Interviewer: The target is MoxR3 from Actinomycetes, possibly just one domain of it: MHEDVLHYVVSLANATRHHPQVAVGASPRAELDLVQLSRARALLLGRDYVIPEDVKELATAAVAHRITLRPEMWVRKIAGADVVSELLRRLPVPRISGT

The starting design is a 69-residue minibinder: DRLRQIAAYIRPIASFIRYYYRLADELERSGDDDDHDDDFEFLSREIERFEKFAEKLRKMFRDLEAARR

In silico complex, binder last:
């Protein structure tokens, strides 16, 4: 896996830990699961390398159920997914040359 | 080896599917005051997407297992 893609995963997890609406951010377990799932998606698509699209497609599922939001966010059942999607839109996406 | 890797990939997907089913059940039962039709459709699509993902990995596992003979 490209180092830049791995840093992207770590950056997402760190962003959840610092997000003002998140009481408990994503653990290292969520990072490992996202890496594993990203590799699985790449494999199914005939690739032996992960691109940022793989991470973005799986991040909501892999991360949202492993964060704890502040109580005011509990009104919406999928608020965790919304937080992760917001972070994905904000974070710099690594560009992998020569894809 | 590759079979072990694929098996390891399938496990977290099952966990996500169960979580999304739980959220969908909670949403249906709670009767929240928000517009839940969009949320329910989102959860249903995600569940279907990950069920297909897991099935494709299971098929790949079976095909690779058979090919090793």
């Amino acid at each position: 896996m490209h180092e830049d893609v791995l840093h992207y995963v770590v950056s997402l997890a760190n962003a959840t830990r610092h997000h003002p609406q998140v009481a408990v951010g994503a653990s290292p377990r969520a990072e490992l699961d996202l890496v594993q799932l990203s590799r699985a998606r790449a494999l199914l698509l005939g690739r032996d390398y992960v691109i940022p699209e793989d991470v973005k497609e799986l991040a909501t599922a892999a991360v949202a159920h492993r964060i704890t939001l502040r109580p005011e966010m509990w009104v919406r059942k999928i608020a965790g997914a919304d937080v992760v999607s917001e972070l994905l839109r904000r974070l710099p996406v690594p560009r992998i040359s020569g894809t | 080896d590759r079979l072990r890797q694929i098996a390891a990939y399938i496990r977290p997907i099952a966990s996500f599917i169960r979580y999304y089913y739980r959220l969908a059940d909670e949403l249906e039962r709670s009767g929240d005051d928000d517009d839940h039709d969009d949320d329910f459709e989102f959860l249903s699509r995600e569940i279907e997407r990950f069920e297909k993902f897991a099935e494709k990995l299971r098929k790949m596992f079976r095909d690779l297992e058979a090919a090793r003979r």

How does it sit on the target?

Designer: It has two helices joined by a loop, and the predictions give it no reliable placement. All the structures and binding outcomes here are computed, not measured. Each round mutates the best binder so far, the parent.

Interviewer: We begin with I13→L + F16→L in the first helix, plus F53→H in the second. None of the old residues has dependable contacts. How does predicted binding respond?

Designer: It goes down, so the starting design remains the parent. The variant cannot be placed either, leaving no contacts to explain why.

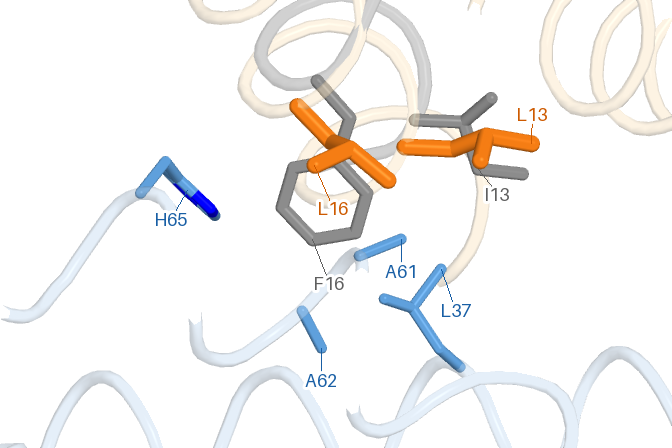
I13→L and F16→L near target L37, A61, A62 and H65, with old side chains gray, new ones orange and target residues blue. In every panel, a dashed line is a polar contact in that particular model; the text goes by what most predictions agree on, which may be fewer bonds.

Interviewer: Next is P12→V, in the first helix, again with no known contacts. Would binding suffer?

Designer: No, it is predicted to improve, and this becomes the parent. The binder now settles into place, with V12 against target L37. Proline lacks the backbone NH that helical hydrogen bonding needs, so valine probably repairs the helix while adding a hydrophobic contact.

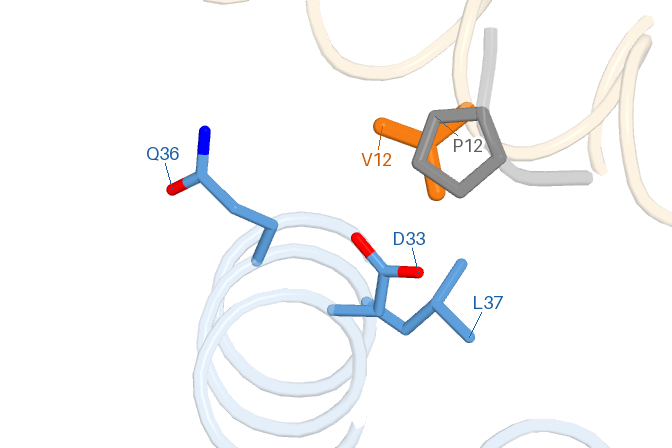
P12→V beside target D33, Q36 and L37.

Interviewer: Now F16→Q + D35→G. F16 rests against target D33, L37, A62 and H65, while D35, in the loop, has no lasting contact. Is that bad news for binding?

Designer: It's good news in the predictions, and both mutations stay. Q16 hydrogen-bonds to the backbone of target A61, and G35 makes no contact. A polar amide may suit this spot better than a bulky ring, though the two mutations share the credit.

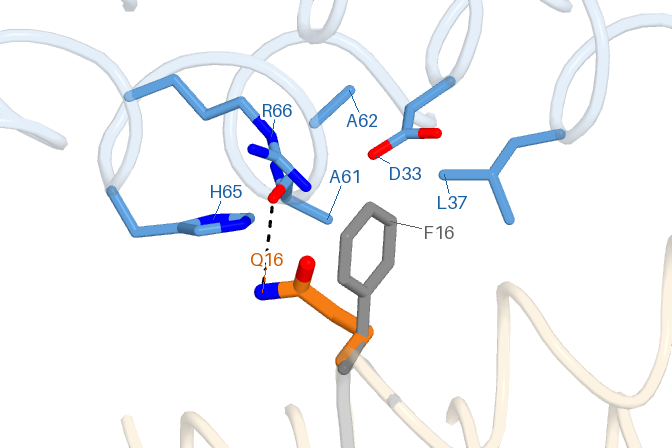
F16→Q among target D33, L37, A61, A62, H65 and R66.

Interviewer: Y19, in the first helix, lies against target H65. Which binds more strongly, Y19→D or the parent?

Designer: The variant is predicted to, and it takes over. D19 keeps the H65 contact and adds a salt bridge to target R66. That charge pairing, unavailable to tyrosine, is the likely gain.

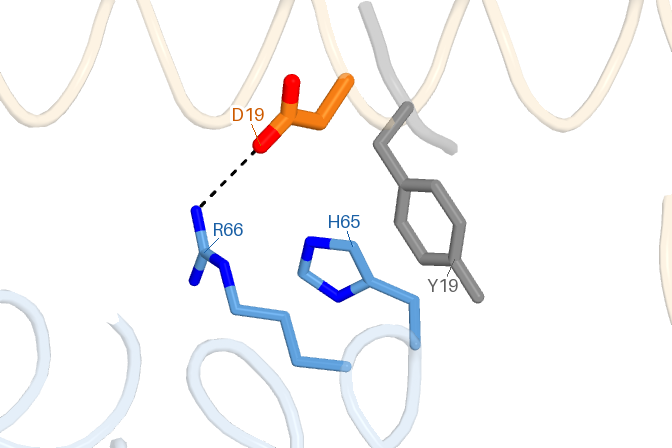
Y19→D next to target H65 and R66.

Interviewer: Take D19→P + L23→F + F53→D. D19 holds that salt bridge, L23 touches target H65, and F53 covers target A40, R41, L44 and L58. What happens to binding?

Designer: The prediction falls sharply and the binder loses its defined position, so we keep the parent. Proline removes the charge and may kink the helix, while aspartate brings a charge to a mostly hydrophobic patch. The blame can't be divided among the three.

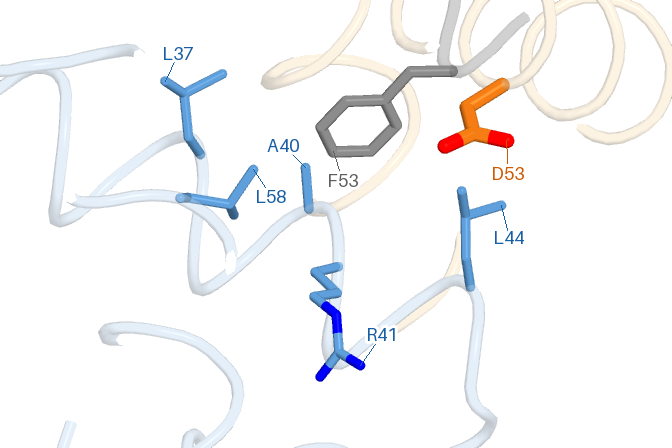
F53→D, laid onto the parent's pose, with target L37, A40, R41, L44 and L58.

Interviewer: What about D1→S + F40→L + K56→R? Of these, only K56, in the second helix, contacts the target, at L44. Would binding be hurt?

Designer: No, modelled binding improves, and all three carry forward. R56 still leans on target L44, and S1 and L40 stay out of the interface. The contacts don't explain the gain.

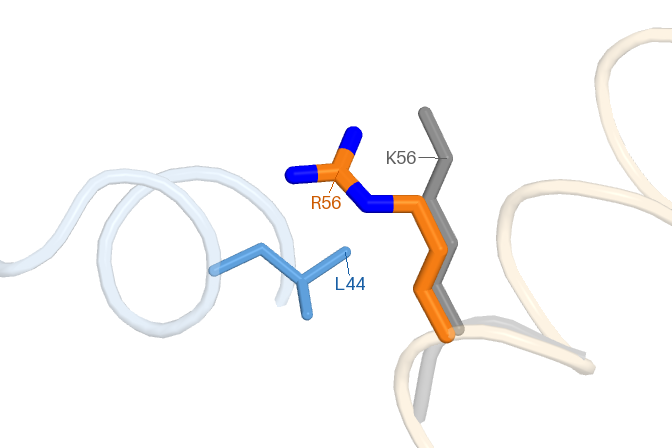
K56→R beside target L44.

Interviewer: Then E26→D + M60→I. E26 has no regular partner, and M60 lies across target L43 and L44. Good news or bad?

Designer: Neither. Predicted binding is about the same, and the parent stays. D26 makes no contact, I60 only grazes the two leucines, and binder R2 leaves target L43. This edge of the interface seems to tolerate looser packing.

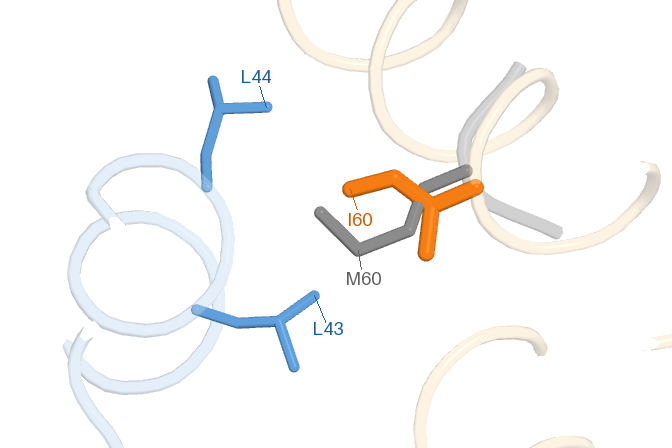
M60→I near target L43 and L44.

Interviewer: Consider I13→V + D34→P + F53→M. I13 brushes target L37, D34 in the loop has no steady partner, and F53 covers target A40, R41, L44 and L58. How does the variant rank against the parent?

Designer: It appears stronger in the predictions and becomes the parent. V13 still brushes target L37, P34 skims target V75 and R76, and M53 packs only against target L44. Binder R56 gains a hydrogen bond to that leucine's backbone, although binder R2 and M60 lose some packing. The new bond or a stiffer loop could help, but no mutation is isolated.

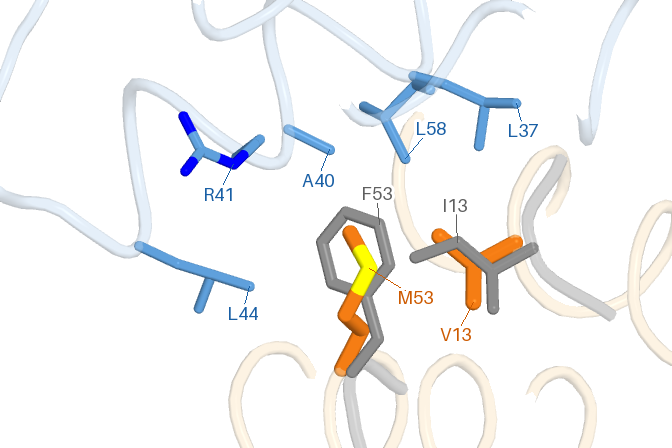
F53→M and I13→V with target L37, A40, R41, L44 and L58.

Interviewer: In the second helix, D39 forms a salt bridge with target R76 and touches target I78, while R49 hydrogen-bonds to the backbone of target E57. How does D39→M + R49→K affect binding?

Designer: It is computed to weaken, so both are dropped. M39 loses its partners, K49 hardly reaches target E57, and binder L27 and F42 come away from target K77 and I78. Losing the two polar anchors probably outweighs the contacts gained elsewhere.

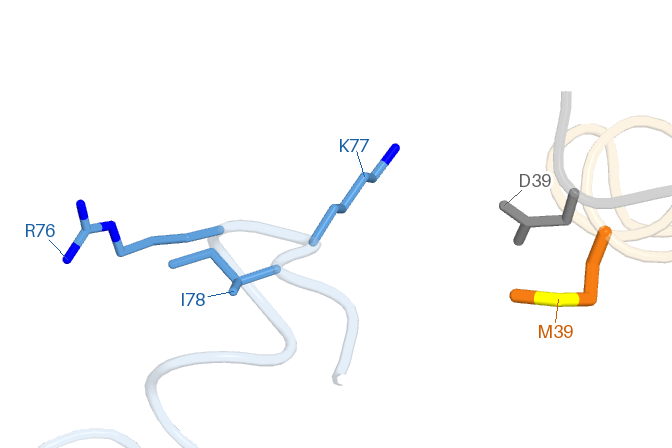
D39→M near target R76, K77 and I78.

Interviewer: Try Y20→F + E26→F + F50→W. Y20 touches target A61, E26 grazes target K77, and F50 nestles against target L37, L58 and A61. Would binding suffer?

Designer: Yes, badly, according to the models, and the parent stands. F20 touches target A61 and H65, F26 has no steady contact, and W50 keeps the same partners. But the salt bridge from binder D39 to target R76 disappears. The larger tryptophan may shift the binder, though the other mutations could contribute.

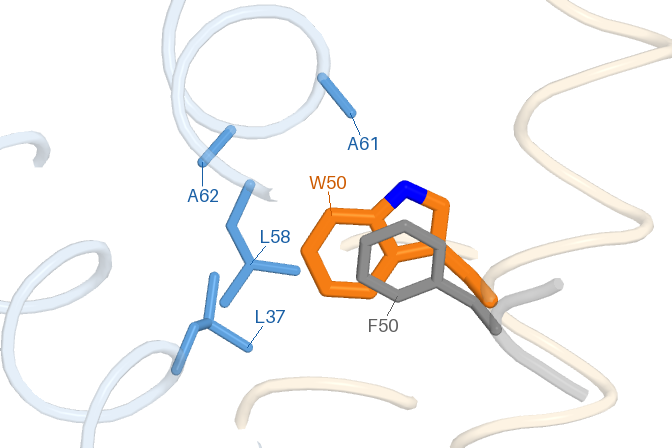
F50→W against target L37, L58, A61 and A62.

Interviewer: R49→L alone replaces the arginine bonded to the backbone of target E57. Is that bad news?

Designer: Yes, predicted binding drops, and R49 stays. L49 finds no partner, and binder Q16 loses its bond to target A61 as binder Y20 gains one. Leucine's side chain cannot hydrogen-bond. Since the lysine variant also lost ground, arginine's reach and bonding geometry may matter more than charge alone.

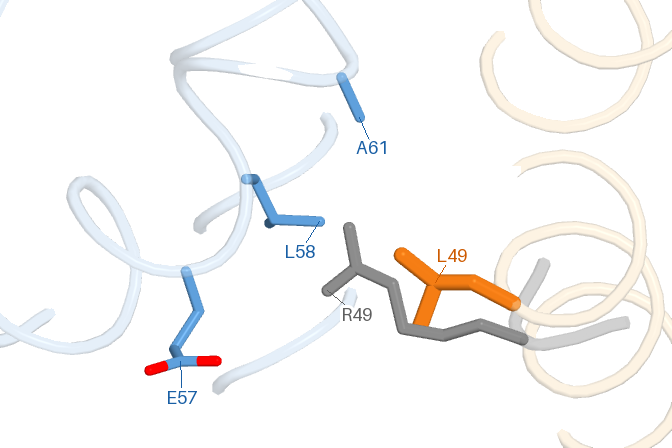
R49→L near target E57, L58 and A61.

Interviewer: Now A8→E + V13→R + R56→E. A8 and V13 lightly touch target Q36 and L37 respectively, and R56 grips target L44. Which is stronger, variant or parent?

Designer: The parent, by a wide predicted margin, so it stays. The variant has no dependable placement. Plausibly, arginine at 13 crowds a hydrophobic spot, and glutamate at 56 cannot donate the hydrogen bond.

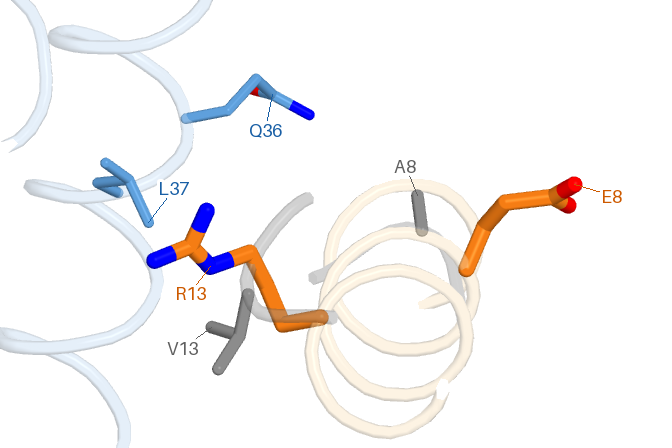
V13→R and A8→E, laid onto the parent's pose, with target Q36 and L37.

Interviewer: Next, I6→E + L43→K + E46→D. I6 packs against target L43, while the binder's own L43 and E46 just reach target I78 and A61 respectively. What does binding do?

Designer: It falls steeply in the predictions, and the variant is set aside. No clear pose remains. Charging two hydrophobic positions may spoil both the interface and the packing between the binder's helices.

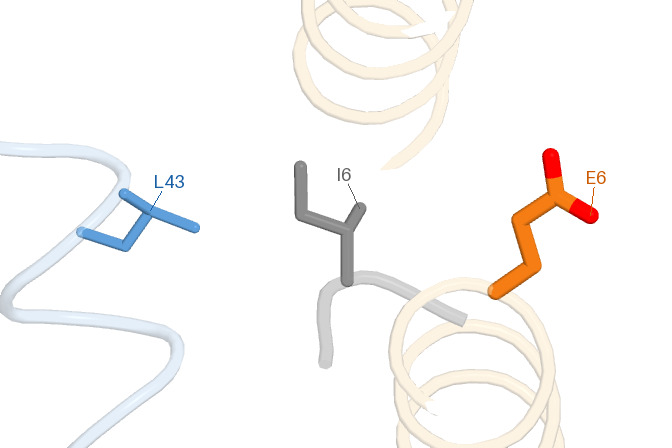
I6→E, laid onto the parent's pose, beside target L43.

Interviewer: And V13→T + L23→Y + P34→I? V13 brushes target L37, L23 rests on target H65, and P34 skims target V75 and R76. Would that cost anything?

Designer: Yes, modelled binding weakens, so the parent is unchanged. T13 keeps its light touch, but Y23 and I34 lose their partners. Tyrosine may fit poorly beside the histidine, or the loop may miss its proline.

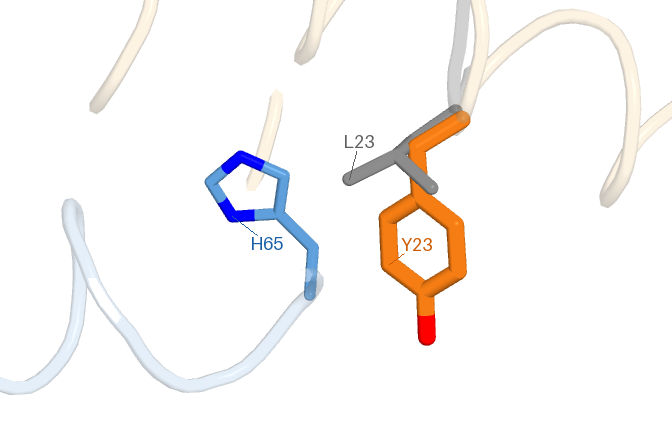
L23→Y near target H65.

Interviewer: E46, in the second helix, only just reaches target A61. Is E46→N good or bad for binding?

Designer: Neither, as the prediction is about level, and we keep the parent. N46 packs against target A61, and the hydrogen bond to that alanine's backbone passes from binder Q16 to Y20. The charge at 46 seems dispensable.

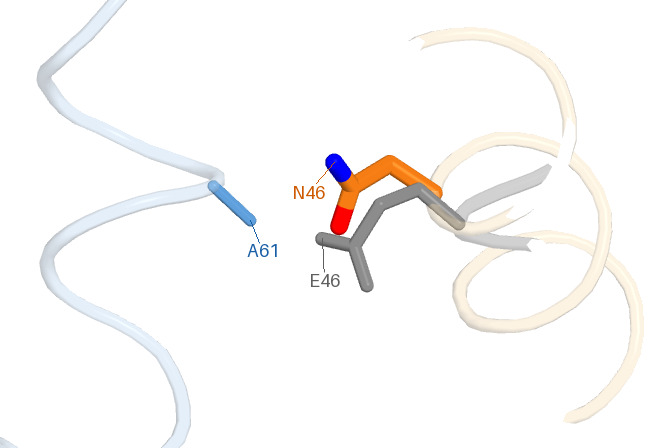
E46→N beside target A61.

Interviewer: L23→P changes the first-helix leucine resting on target H65. How does it compare with the parent?

Designer: The parent is predicted to bind far more strongly and is retained. The variant can't be placed reliably. Proline likely disrupts the helix, mirroring the gain from removing it at position 12.

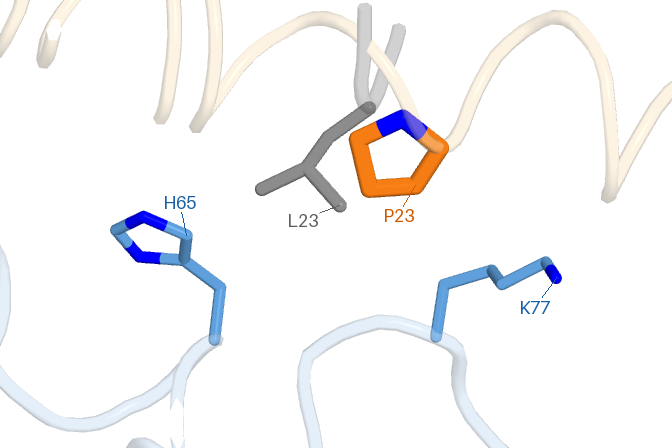
L23→P, laid onto the parent's pose, with target H65 and K77.

Interviewer: Take A8→R + F50→L. A8 grazes target Q36, and F50 touches target L37, L58 and A61. Which way does binding move?

Designer: Down, in the models, so neither is kept. R8 still grazes target Q36, but L50 retains only target A61, and binder L23 leaves target H65. Leucine may underfill this patch. The tryptophan variant also fared worse, suggesting phenylalanine's size suits it, though both variants carried other mutations.

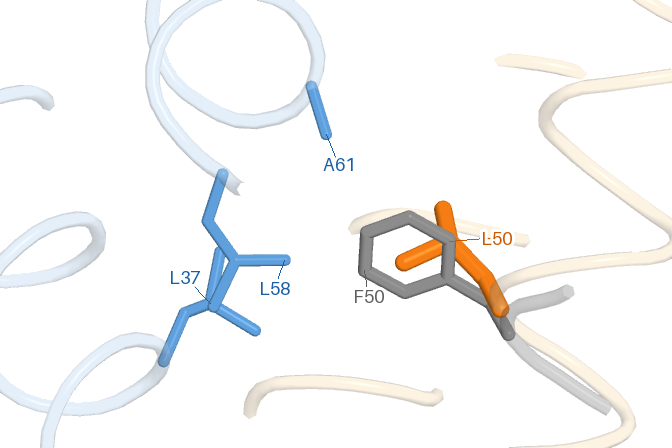
F50→L with target L37, L58 and A61.

Interviewer: What of R22→I + R49→A + R56→Q? R22 brushes target H65, while R49 and R56 bond to the backbones of target E57 and L44 respectively. Would binding suffer?

Designer: Yes, it is expected to, and the parent stays. I22 and A49 have no steady contacts, Q56 touches target L44 without the hydrogen bond, and binder F50 slips off target L37. The lost backbone bonds are the likely cause, consistent with the other replacements for R49.

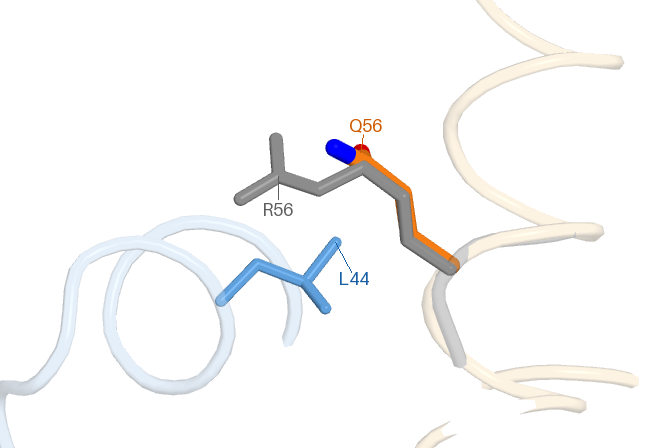
R56→Q beside target L44.

Interviewer: Which design comes out best overall?

Designer: The one from round eight, carrying D1→S + P12→V + I13→V + F16→Q + Y19→D + D34→P + D35→G + F40→L + F53→M + K56→R. It has a confidently modelled interface and far better predicted binding than the start.

Its sequence is: SRLRQIAAYIRVVASQIRDYYRLADELERSGDDPGHDDDLEFLSREIERFEKMAERLRKMFRDLEAARR

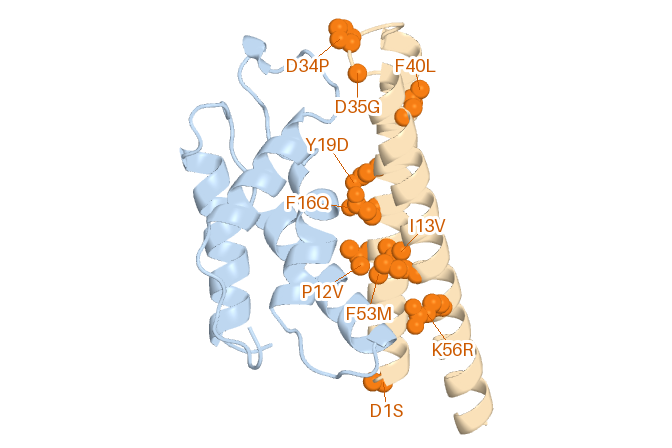
The whole final complex, with the target pale blue, the binder pale orange and side chains that differ from the start as orange spheres.

Interviewer: So what does this target want from a binder?

Designer: The predictions favor two unbroken helices presenting hydrophobic side chains to the target's leucines. Binder I6, Y9 and M60 meet target L43, V12 and F50 meet target L37, and M53 and L57 meet target L44. Toward the binder's loop, L23 rests on target H65 and F42 on target I78.

Polar anchors complete the interface. Acidic side chains at binder 19 and 39 pair with target R66 and R76. Glutamine at 16 and arginines at 49 and 56 hydrogen-bond to the backbone of target A61, E57 and L44, respectively.

The clearest things to avoid are proline within the first helix and replacing R49. More tentatively, since these mutations came in groups, the predictions disfavor charges at binder 6, 13, 43 and 53, aromatic rings at 23, resizing F50, and giving up either salt bridge.